A binder for this site on the DUF6894 domain-containing protein from Rhizobium radiobacter faces a chemical patchwork. Valines and leucines lie among acidic and basic side chains on a surface of strands and loops, so an antibody Fv must cover greasy spots without stranding the charges beside them. All structures and binding effects described here come from computation, not experiment.

Target sequence: MPRYFFHVRDAEGLSVDTEGAMLSDDERACIEAVQAAREMLAEKILKNEVVDGAEFEVVRGDGVLVAKIPLKSVVRFE

Starting Fv: VH: EVQLVESGGGLVQPGGSLRLSCAASGLSLSDNSLSWVRQAPGKGLEWVSVFWGDGTTYNADSVKGRFTISRDNSKNTLYLQMNSLRAEDTAVYYCARFNYYKGMDVWGQGTTVTVSS VL: DIQMTQSPSSLSASVGDRVTITCRASQSINGDVNWYQQKPGKAPKLLIYATKLLESGVPSRFSGSGSGTDFTLTISSLQPEDFAIYYCQEYDYNTNRITFGPGTKVDIK

Folding the sequences together gives this model.
């Protein structure tokens, strides 16, 4: 199973995920990243923090960028 | 310990061919991405080609159609096949591990290619 | 295509000086720049990745900053072992191209 890293980029720069997670494929890694983004967004809302510009960058163990997932993209407003 | 060792450099005439090798130890090529970077005498660094761990490859425009990057996972070795060599291809050729967020964190010592009549 | 320039192309400085090297992209790269040090006869060595993060074993006198088109490498107090050529490098994930700056040579005065 490949290892995937879930780095967080914001206005201050890149926060590196040094541990990562073993996941079955890229699709699974993107699903986990969306879930992690929702959790981070929820925490920011509870703390009355600004949610702008932050994103997850999903990198596979071979160094390939799999996806960029902005926190704003995982919330719906209707 | 991760190590990359280049070989296969030498003197070749214009129009000739040469194959460079990069032997890896301490890492698996199927789980890592590697790049060739060259440096002409007295000049800066120039990216040549990358082989991503998933098998996709990209070449710099200056070498497209002439150079082919490949790997042999059973020998844990990366190759650069250089055809139709020109004087401007004269350089030290480095093999380096490449990562999207970290760049080139491991380098070999380089192998010298000289293209001259 | 993204082109990288570096400024100055060379400089002379004394031990203890603050040294600043600038890397400029021809258009906003929406990403990061890496910095490498190369000493004569040696392979390049990664100093800074993701614009401002120090590689393991790199002294804290090195720092990086920047975004968009302008990126800076700073040596807060130049040491004798810092004579080298310094290169910036970017990766464009849209085109999968890797581009190095032309280098900045740092000499002792």
């Amino acid at each position: 199973m490949p290892r995937y890293f879930f780095h967080v980029r914001d206005a201050e720069g890149l926060s590196v995920d040094t541990e990562g997670a073993m996941l079955s494929d890229d699709e699974r890694a993107c699903i986990e990243a969306v879930q992690a983004a929702r959790e981070m967004l929820a925490e920011k809302i509870l703390k009355n923090e600004v949610v702008d510009g932050a994103e997850f960058e999903v990198v596979r163990g071979d160094g390939v960028l799999v996806a960029k997932i902005p926190l704003k993209s995982v919330v719906r407003f209707e | 310990e991760v190590q990359l060792v280049e070989s296969g450099g030498g003197l070749v005439q214009p129009g000739g061919s040469l194959r460079l090798s990069c032997a890896a130890s301490g890492l698996s090529l199927s789980d890592n991405s590697l790049s060739w970077v060259r440096q002409a005498p007295g000049k800066g660094l120039e990216w040549v080609s990358v082989f991503w761990g998933d098998g996709t490859t990209y070449n710099a425009d200056s070498v497209k159609g002439r150079f082919t990057i490949s790997r042999d996972n059973s020998k844990n070795t990366l190759y650069l096949q250089m055809n139709s060599l020109r004087a401007e291809d004269t350089a030290v050729y480095y093999c380096a591990r490449f990562n999207y967020y970290k760049g080139m964190d491991v380098w070999g010592q380089g192998t010298t290619v000289t293209v001259s009549s | 295509d993204i082109q990288m320039t570096q400024s100055p192309s060379s400089l002379s400085a004394s031990v203890g000086d603050r040294v600043t090297i600038t890397c400029r992209a021809s258009q906003s790269i929406n990403g990061d720049v890496n910095w490498y040090q190369q000493k004569p006869g040696k392979a390049p060595k990664l100093l800074i990745y993701a614009t401002k993060l120090l590689e393991s074993g790199v002294p804290s006198r090195f720092s990086g900053s920047g975004s968009g088109t302008d990126f800076t490498l700073t040596i807060s107090s130049l040491q004798p072992e810092d004579f080298a050529i310094y290169y910036c490098q970017e990766y464009d994930y849209n085109t999968n191209r890797i581009t190095f700056g032309p280098g900045t040579k740092v000499d002792i005065k």

Binder residues carry H: for the heavy chain or L: for the light chain, numbered sequentially along each. Residues without a prefix, such as H7 and L14, belong to the target.

## Round 1: H:N32S

H:N32S is predicted to be neutral. Asparagine and serine both only graze D62 from CDR-H1, and although H:D54 loses a backbone hydrogen bond to D62, the starting design stays in place.

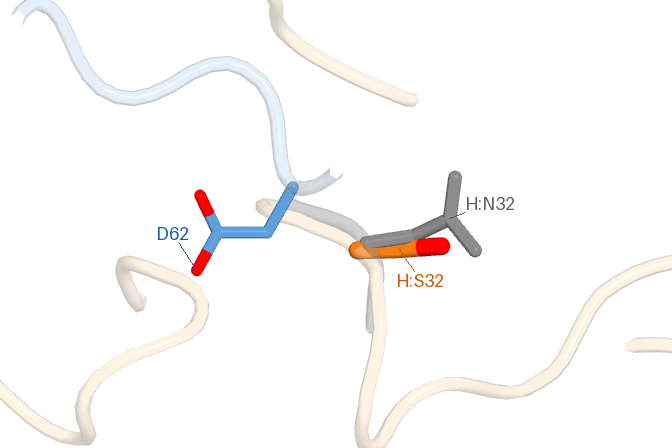
H:N32S beside D62, with the old side chain gray, the new one orange and target residues blue. Dashes in these pictures mark polar contacts in a single prediction; the description keeps to bonds found in a majority of the models.

## Round 2: H:Y101I + L:L53F + L:Y93F

H:Y101I + L:L53F + L:Y93F brings a large predicted gain. In CDR-H3, isoleucine keeps the tyrosine's packing on H7 and L14 and adds V59. In CDR-L3, L:F93 lies against L65, V66 and A67, where tyrosine met L65 and K68. L:F53 in CDR-L2 only brushes L14, while H:G53 gains a backbone hydrogen bond to D62.

Better coverage of nonpolar surface is a plausible explanation, though no swap can be credited alone. All three carry forward.

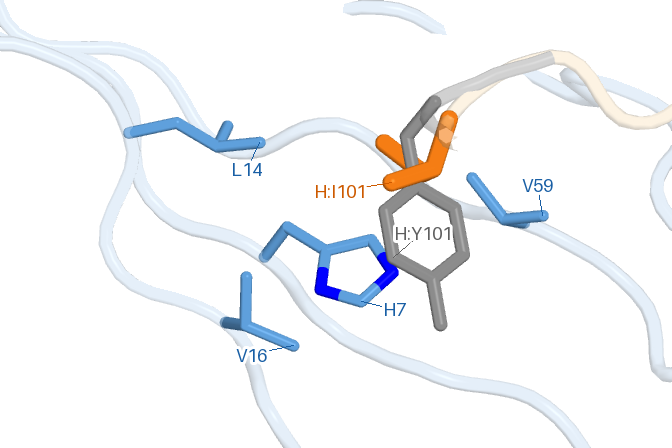
H:Y101I with H7, L14, V16 and V59.

## Round 3: H:Y100R + L:D32M + L:F93Y

H:Y100R + L:D32M + L:F93Y is predicted to be strongly deleterious, and the variant has no reliable binding pose. In the best design so far, H:Y100 packs on E57, V59 and L65, hydrogen-bonds to E57 and pairs backbones with G63. L:D32 in CDR-L1 forms a salt bridge with R9. Arginine lacks the aromatic ring and methionine lacks the charge, so either could be costly, as could undoing L:F93.

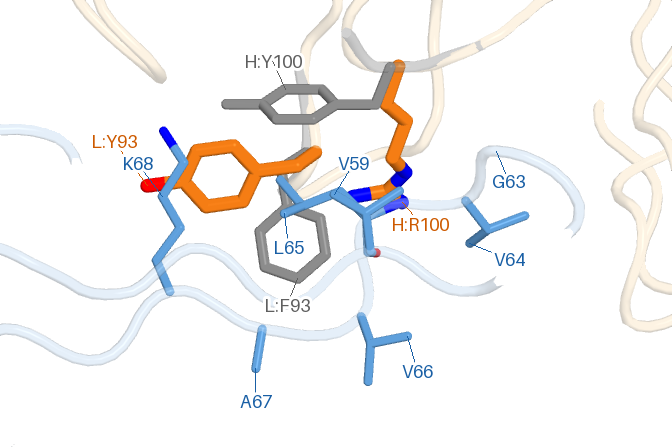
H:Y100R + L:F93Y laid onto the earlier design's pose, near V59, G63, L65 and K68.

## Round 4: L:G31K + L:D32E

L:G31K + L:D32E gives a large predicted loss. Glutamate keeps the R9 salt bridge and adds packing, while lysine skims R9 where glycine skimmed K68. Other contacts shift: H:G53 loses its bond to D62 and H:I101 leaves V59, though L:N30 gains a backbone bond to R9. The longer side chains may displace the binder, or lysine may sit poorly near arginine.

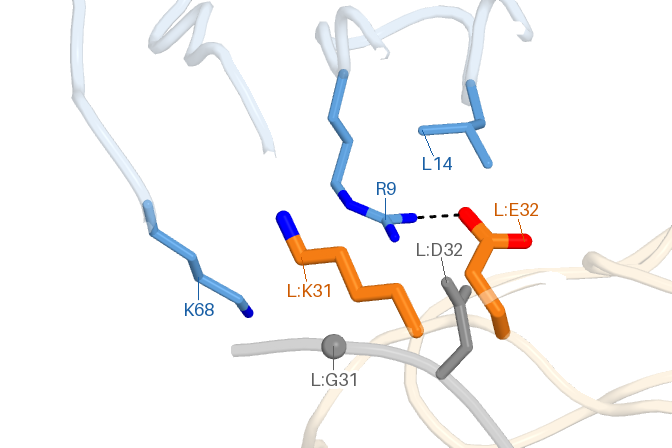
L:D32E + L:G31K with R9, L14 and K68.

## Round 5: H:N32G + H:S33D

H:N32G + H:S33D is predicted to be strongly deleterious, leaving no trustworthy pose. H:S33 normally hydrogen-bonds to the backbone of D62 through both its own backbone and its side chain. Aspartate cannot donate as that hydroxyl does, and it brings negative charge toward another acid. Glycine may also loosen the loop.

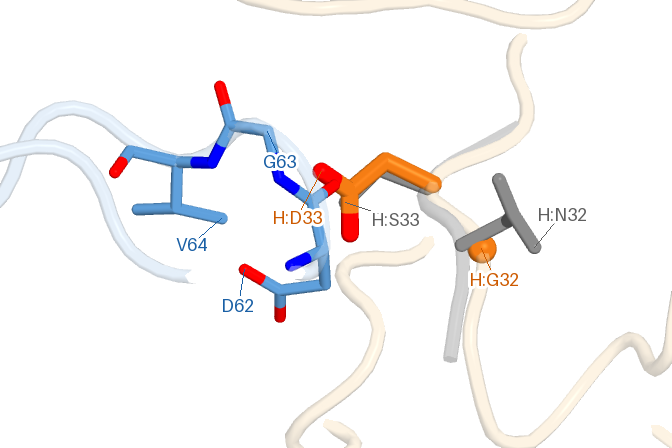
H:S33D + H:N32G laid onto the earlier design's pose, near D62, G63 and V64.

## Round 6: H:Y100F + L:F93M

H:Y100F + L:F93M produces a large predicted loss, with the binding geometry unresolved. Phenylalanine lacks the hydroxyl that H:Y100 offers E57, and methionine puts a flexible chain in place of the ring against L65, V66 and A67. Either could be responsible.

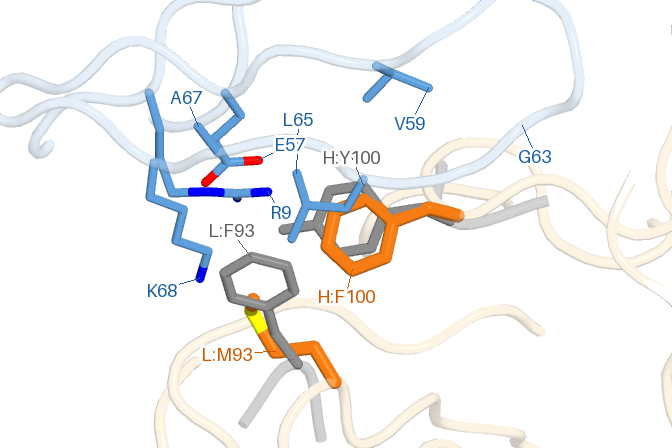
H:Y100F + L:F93M with E57, V59, L65 and A67.

## Round 7: H:D54P + L:G31H + L:K52N

H:D54P + L:G31H + L:K52N is predicted to be deleterious. Proline in CDR-H2 gives up the salt bridge to R60 and the backbone bond to D62. L:N52 drops the lysine's hydrogen bond to the E12 backbone, and L:H31 finds no lasting partner. L:F53 gains packing on L14, but that apparently cannot repay the missing polar links.

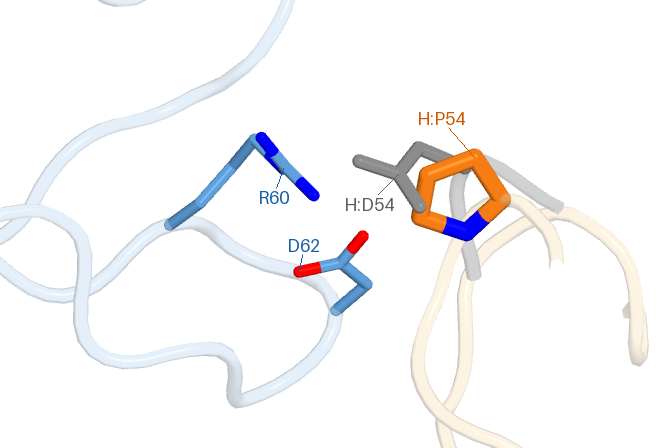
H:D54P with R60 and D62.

## Round 8: H:G53D + H:N99R

H:G53D + H:N99R comes with a large predicted loss and no dependable pose. Both positions face the same target loop, with H:G53 bonding to D62 through its backbone and H:N99 resting on G63. Larger, charged side chains may crowd this close approach, and D62 could repel the new aspartate.

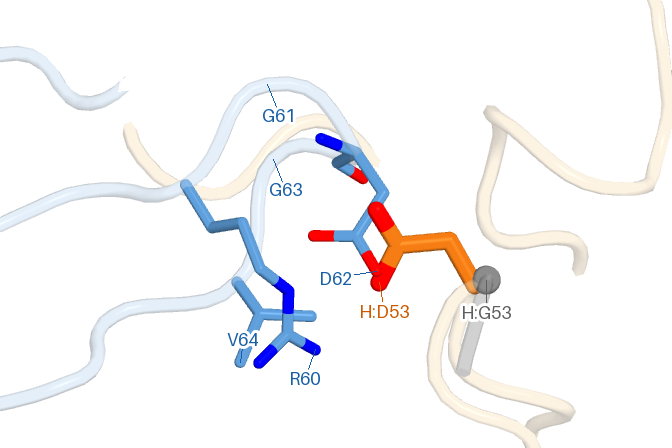
H:G53D laid onto the earlier design's pose, near R60, D62 and G63.

## Round 9: H:N99H + H:Y100F

H:N99H + H:Y100F is predicted to be strongly deleterious, and the complex cannot be placed with confidence. Histidine adds bulk where asparagine met G63, and the hydroxyl for E57 is gone again. Sharing H:Y100F with round 6 makes that hydroxyl a suspect, although neither round isolates it.

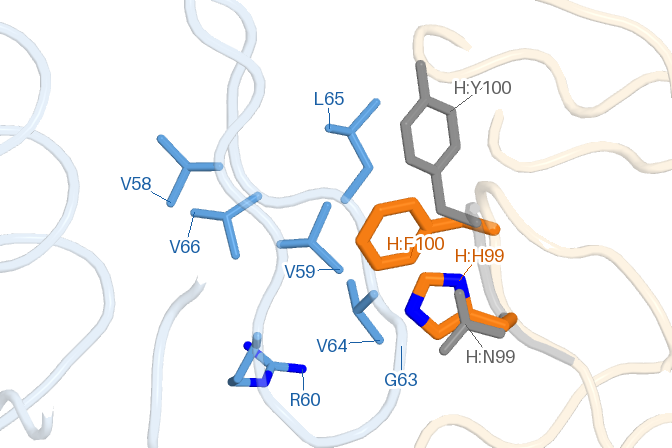
H:Y100F + H:N99H laid onto the earlier design's pose, near V59, G63 and L65.

## Round 10: H:W52Y + H:I101V

H:W52Y + H:I101V is predicted to be beneficial. Tyrosine in CDR-H2 covers V64 as tryptophan did, and valine holds H7 and L14 while releasing V59. L:F93 loses A67, but H:Y100 gains a hydrogen bond to R9. Slightly smaller side chains may let the loops settle more favorably. Both swaps join the best design so far.

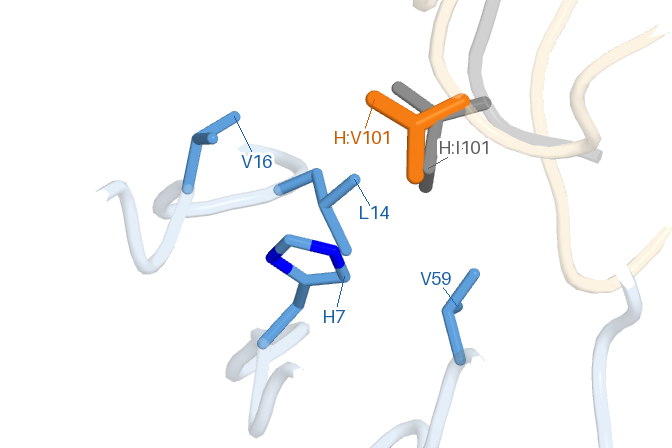
H:I101V with H7, L14, V16 and V59.

## Round 11: H:G53I + L:D32E + L:F53V

H:G53I + L:D32E + L:F53V leads to a large predicted loss, without a credible pose. Isoleucine adds branched bulk where glycine approaches D62, glutamate lengthens the partner of R9, and valine removes the ring now resting on V16. L:D32E also featured in the round 4 loss, but has company both times.

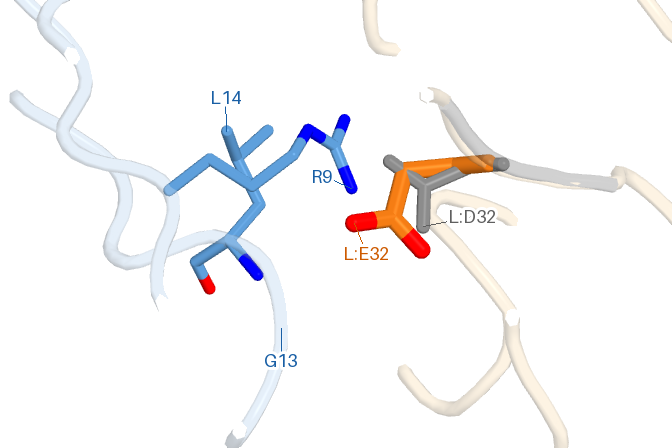
L:D32E laid onto the earlier design's pose, near R9, G13 and L14.

## Round 12: L:F93L

L:F93L alone is predicted to be strongly deleterious. Leucine retains L65 and K68 but loses V66, and H:Y100 trades its hydrogen bond to R9 for one to K68. Hydrophobicity is apparently not enough here: the broad, flat ring may both cover this stretch and help position the nearby tyrosine.

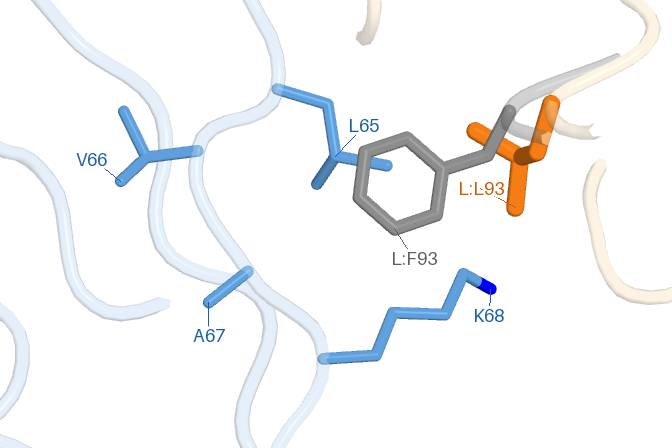
L:F93L with L65, V66, A67 and K68.

## Round 13: H:Y100T + L:G31S

H:Y100T + L:G31S yields a large predicted loss, and its pose is uncertain. Threonine has a hydroxyl but is probably too short to reach R9 and E57 while covering V59 and L65. L:G31 only grazed R9, so the tyrosine seems the likelier cause, though the swap from glycine could matter too.

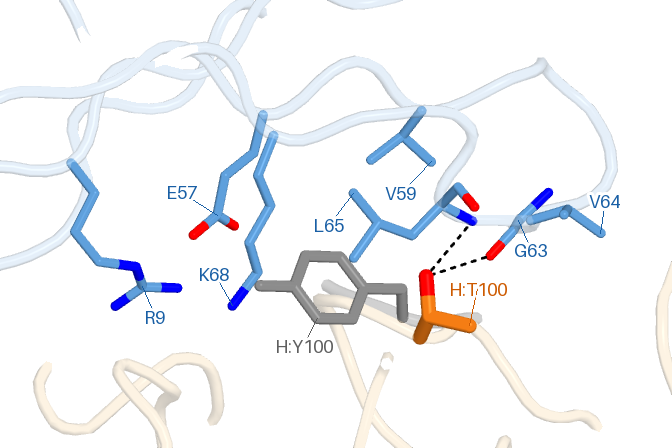
H:Y100T with R9, E57, V59 and L65.

## Round 14: H:Y52F + H:V101S + L:F53Y

H:Y52F + H:V101S + L:F53Y is predicted to be neutral. Phenylalanine still packs on V64. Serine gives up L14 but packs against and hydrogen-bonds to H7, while L:Y53 keeps V16 and bonds to the L14 backbone. The new polar contacts may offset the lost packing, and the best design so far is unchanged.

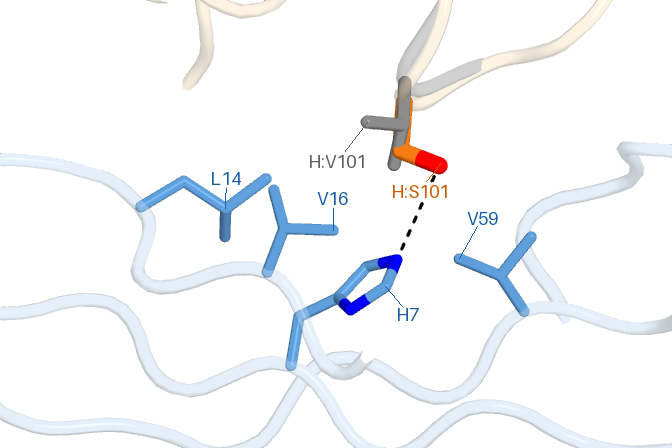
H:V101S with H7, L14, V16 and V59.

## Round 15: H:V101Y + L:G31D

H:V101Y + L:G31D is predicted to be strongly deleterious, with no convincing pose. Aspartate near R9 might look attractive, but it costs the glycine's flexibility. Tyrosine packed on H7 and L14 in the starting design, so it can fit there, though perhaps less well among the present neighbors.

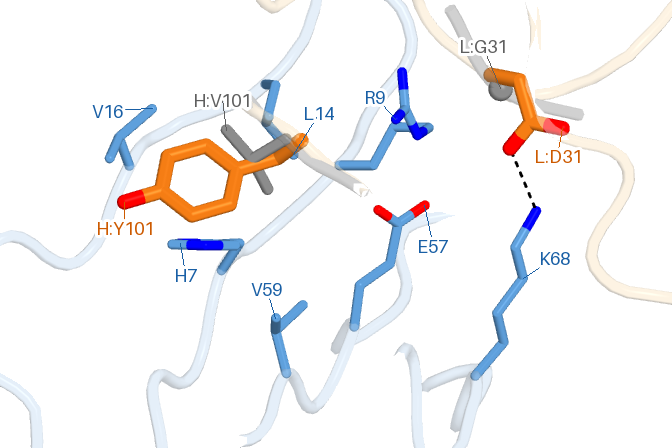
H:V101Y + L:G31D with H7, R9, L14 and K68.

## Round 16: H:N32H + H:V101Y + L:K52N

H:N32H + H:V101Y + L:K52N also results in a large predicted loss and no reliable pose. It enlarges the residue bordering D62, puts a ring back by H7 and L14, and removes the lysine that reaches E12. The latter two swaps have each accompanied an earlier loss, so the blame cannot be assigned.

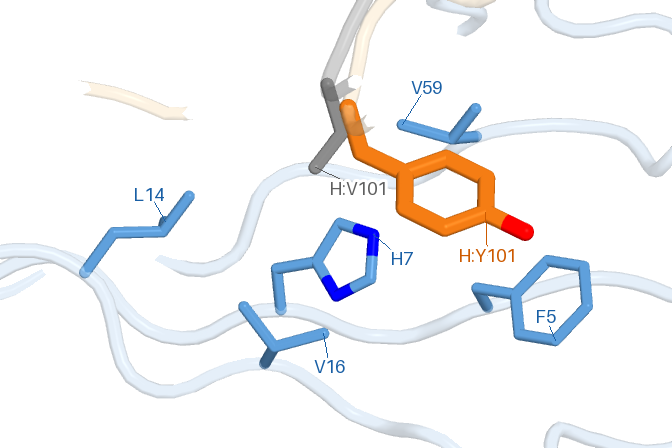
H:V101Y with H7, L14, V16 and V59.

## Round 17: L:R97Q

L:R97Q delivers a predicted gain and is carried forward. Neither arginine nor glutamine at this CDR-L3 position makes steady contact with the target, so the contacts do not explain it. Removing a positive charge could act indirectly, through loop shape or overall electrostatics.

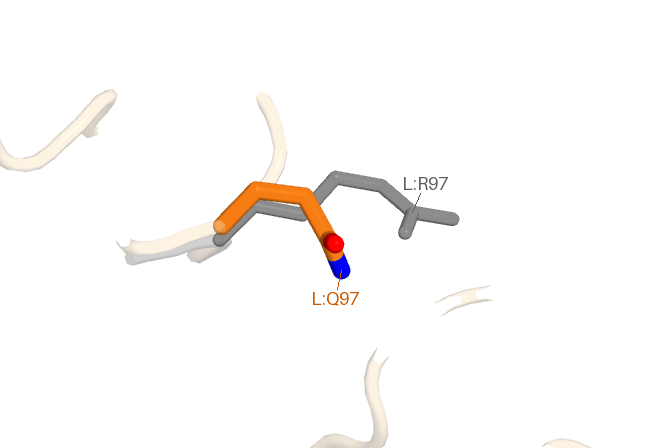
L:R97Q, with no target residue close enough to be drawn.

## Round 18: L:G31N + L:F53K + L:F93Y

L:G31N + L:F53K + L:F93Y is predicted to be deleterious. L:N31 merely brushes R9 and K68, and L:K53 keeps V16 while bonding to the L14 backbone. L:Y93 hydrogen-bonds to the V66 backbone, but its packing shrinks to L65 from the phenylalanine's span of L65 through K68. L:N30 also loses its bond to E55. The new hydrogen bonds seem insufficient to compensate.

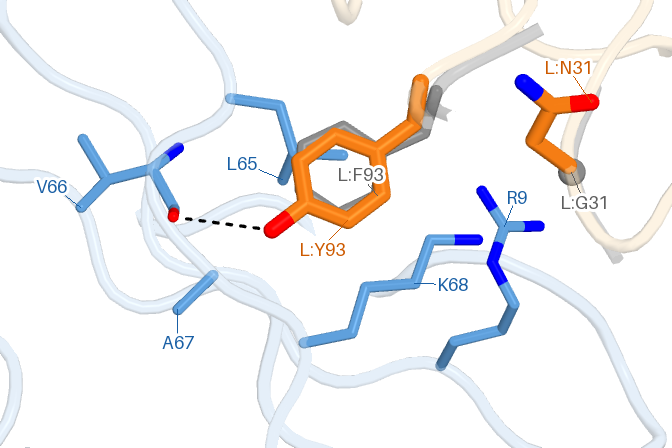
L:F93Y + L:G31N with R9, L65, V66, A67 and K68.

## The overall best design

The round 17 design finishes best, with a confidently modelled interface and a large predicted gain over the start. It carries H:W52Y + H:Y101V + L:L53F + L:Y93F + L:R97Q.

Final Fv: VH: EVQLVESGGGLVQPGGSLRLSCAASGLSLSDNSLSWVRQAPGKGLEWVSVFYGDGTTYNADSVKGRFTISRDNSKNTLYLQMNSLRAEDTAVYYCARFNYVKGMDVWGQGTTVTVSS VL: DIQMTQSPSSLSASVGDRVTITCRASQSINGDVNWYQQKPGKAPKLLIYATKFLESGVPSRFSGSGSGTDFTLTISSLQPEDFAIYYCQEYDFNTNQITFGPGTKVDIK

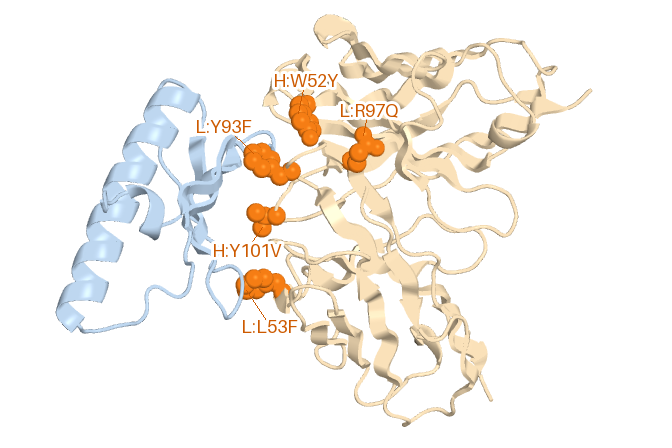
The whole final complex, with the target pale blue, the binder pale orange and side chains that differ from the start as orange spheres.

## What this target wants

The predictions favor two central aromatics: H:Y100, whose ring covers V59 and L65 while its hydroxyl reaches R9 and E57, and L:F93, lying along L65 through K68. Around them, they favor a compact residue at H:101 against H7 and L14, and rings at H:52 on V64 and L:53 on V16. Glutamine is preferred to arginine at L:97, away from the contact surface.

The modelled polar anchors are H:S33 and H:G53 at D62, H:D54 at R60, L:D32 at R9, L:K52 at E12, and L:N30 at E55 and K68.

The clearest swap to avoid is L:F93L. On the weaker evidence of combined swaps, the predictions also disfavor replacing H:Y100 or L:G31, lengthening L:D32, removing the charges at H:54 and L:52, and adding bulk or negative charge against the D62 and G63 loop.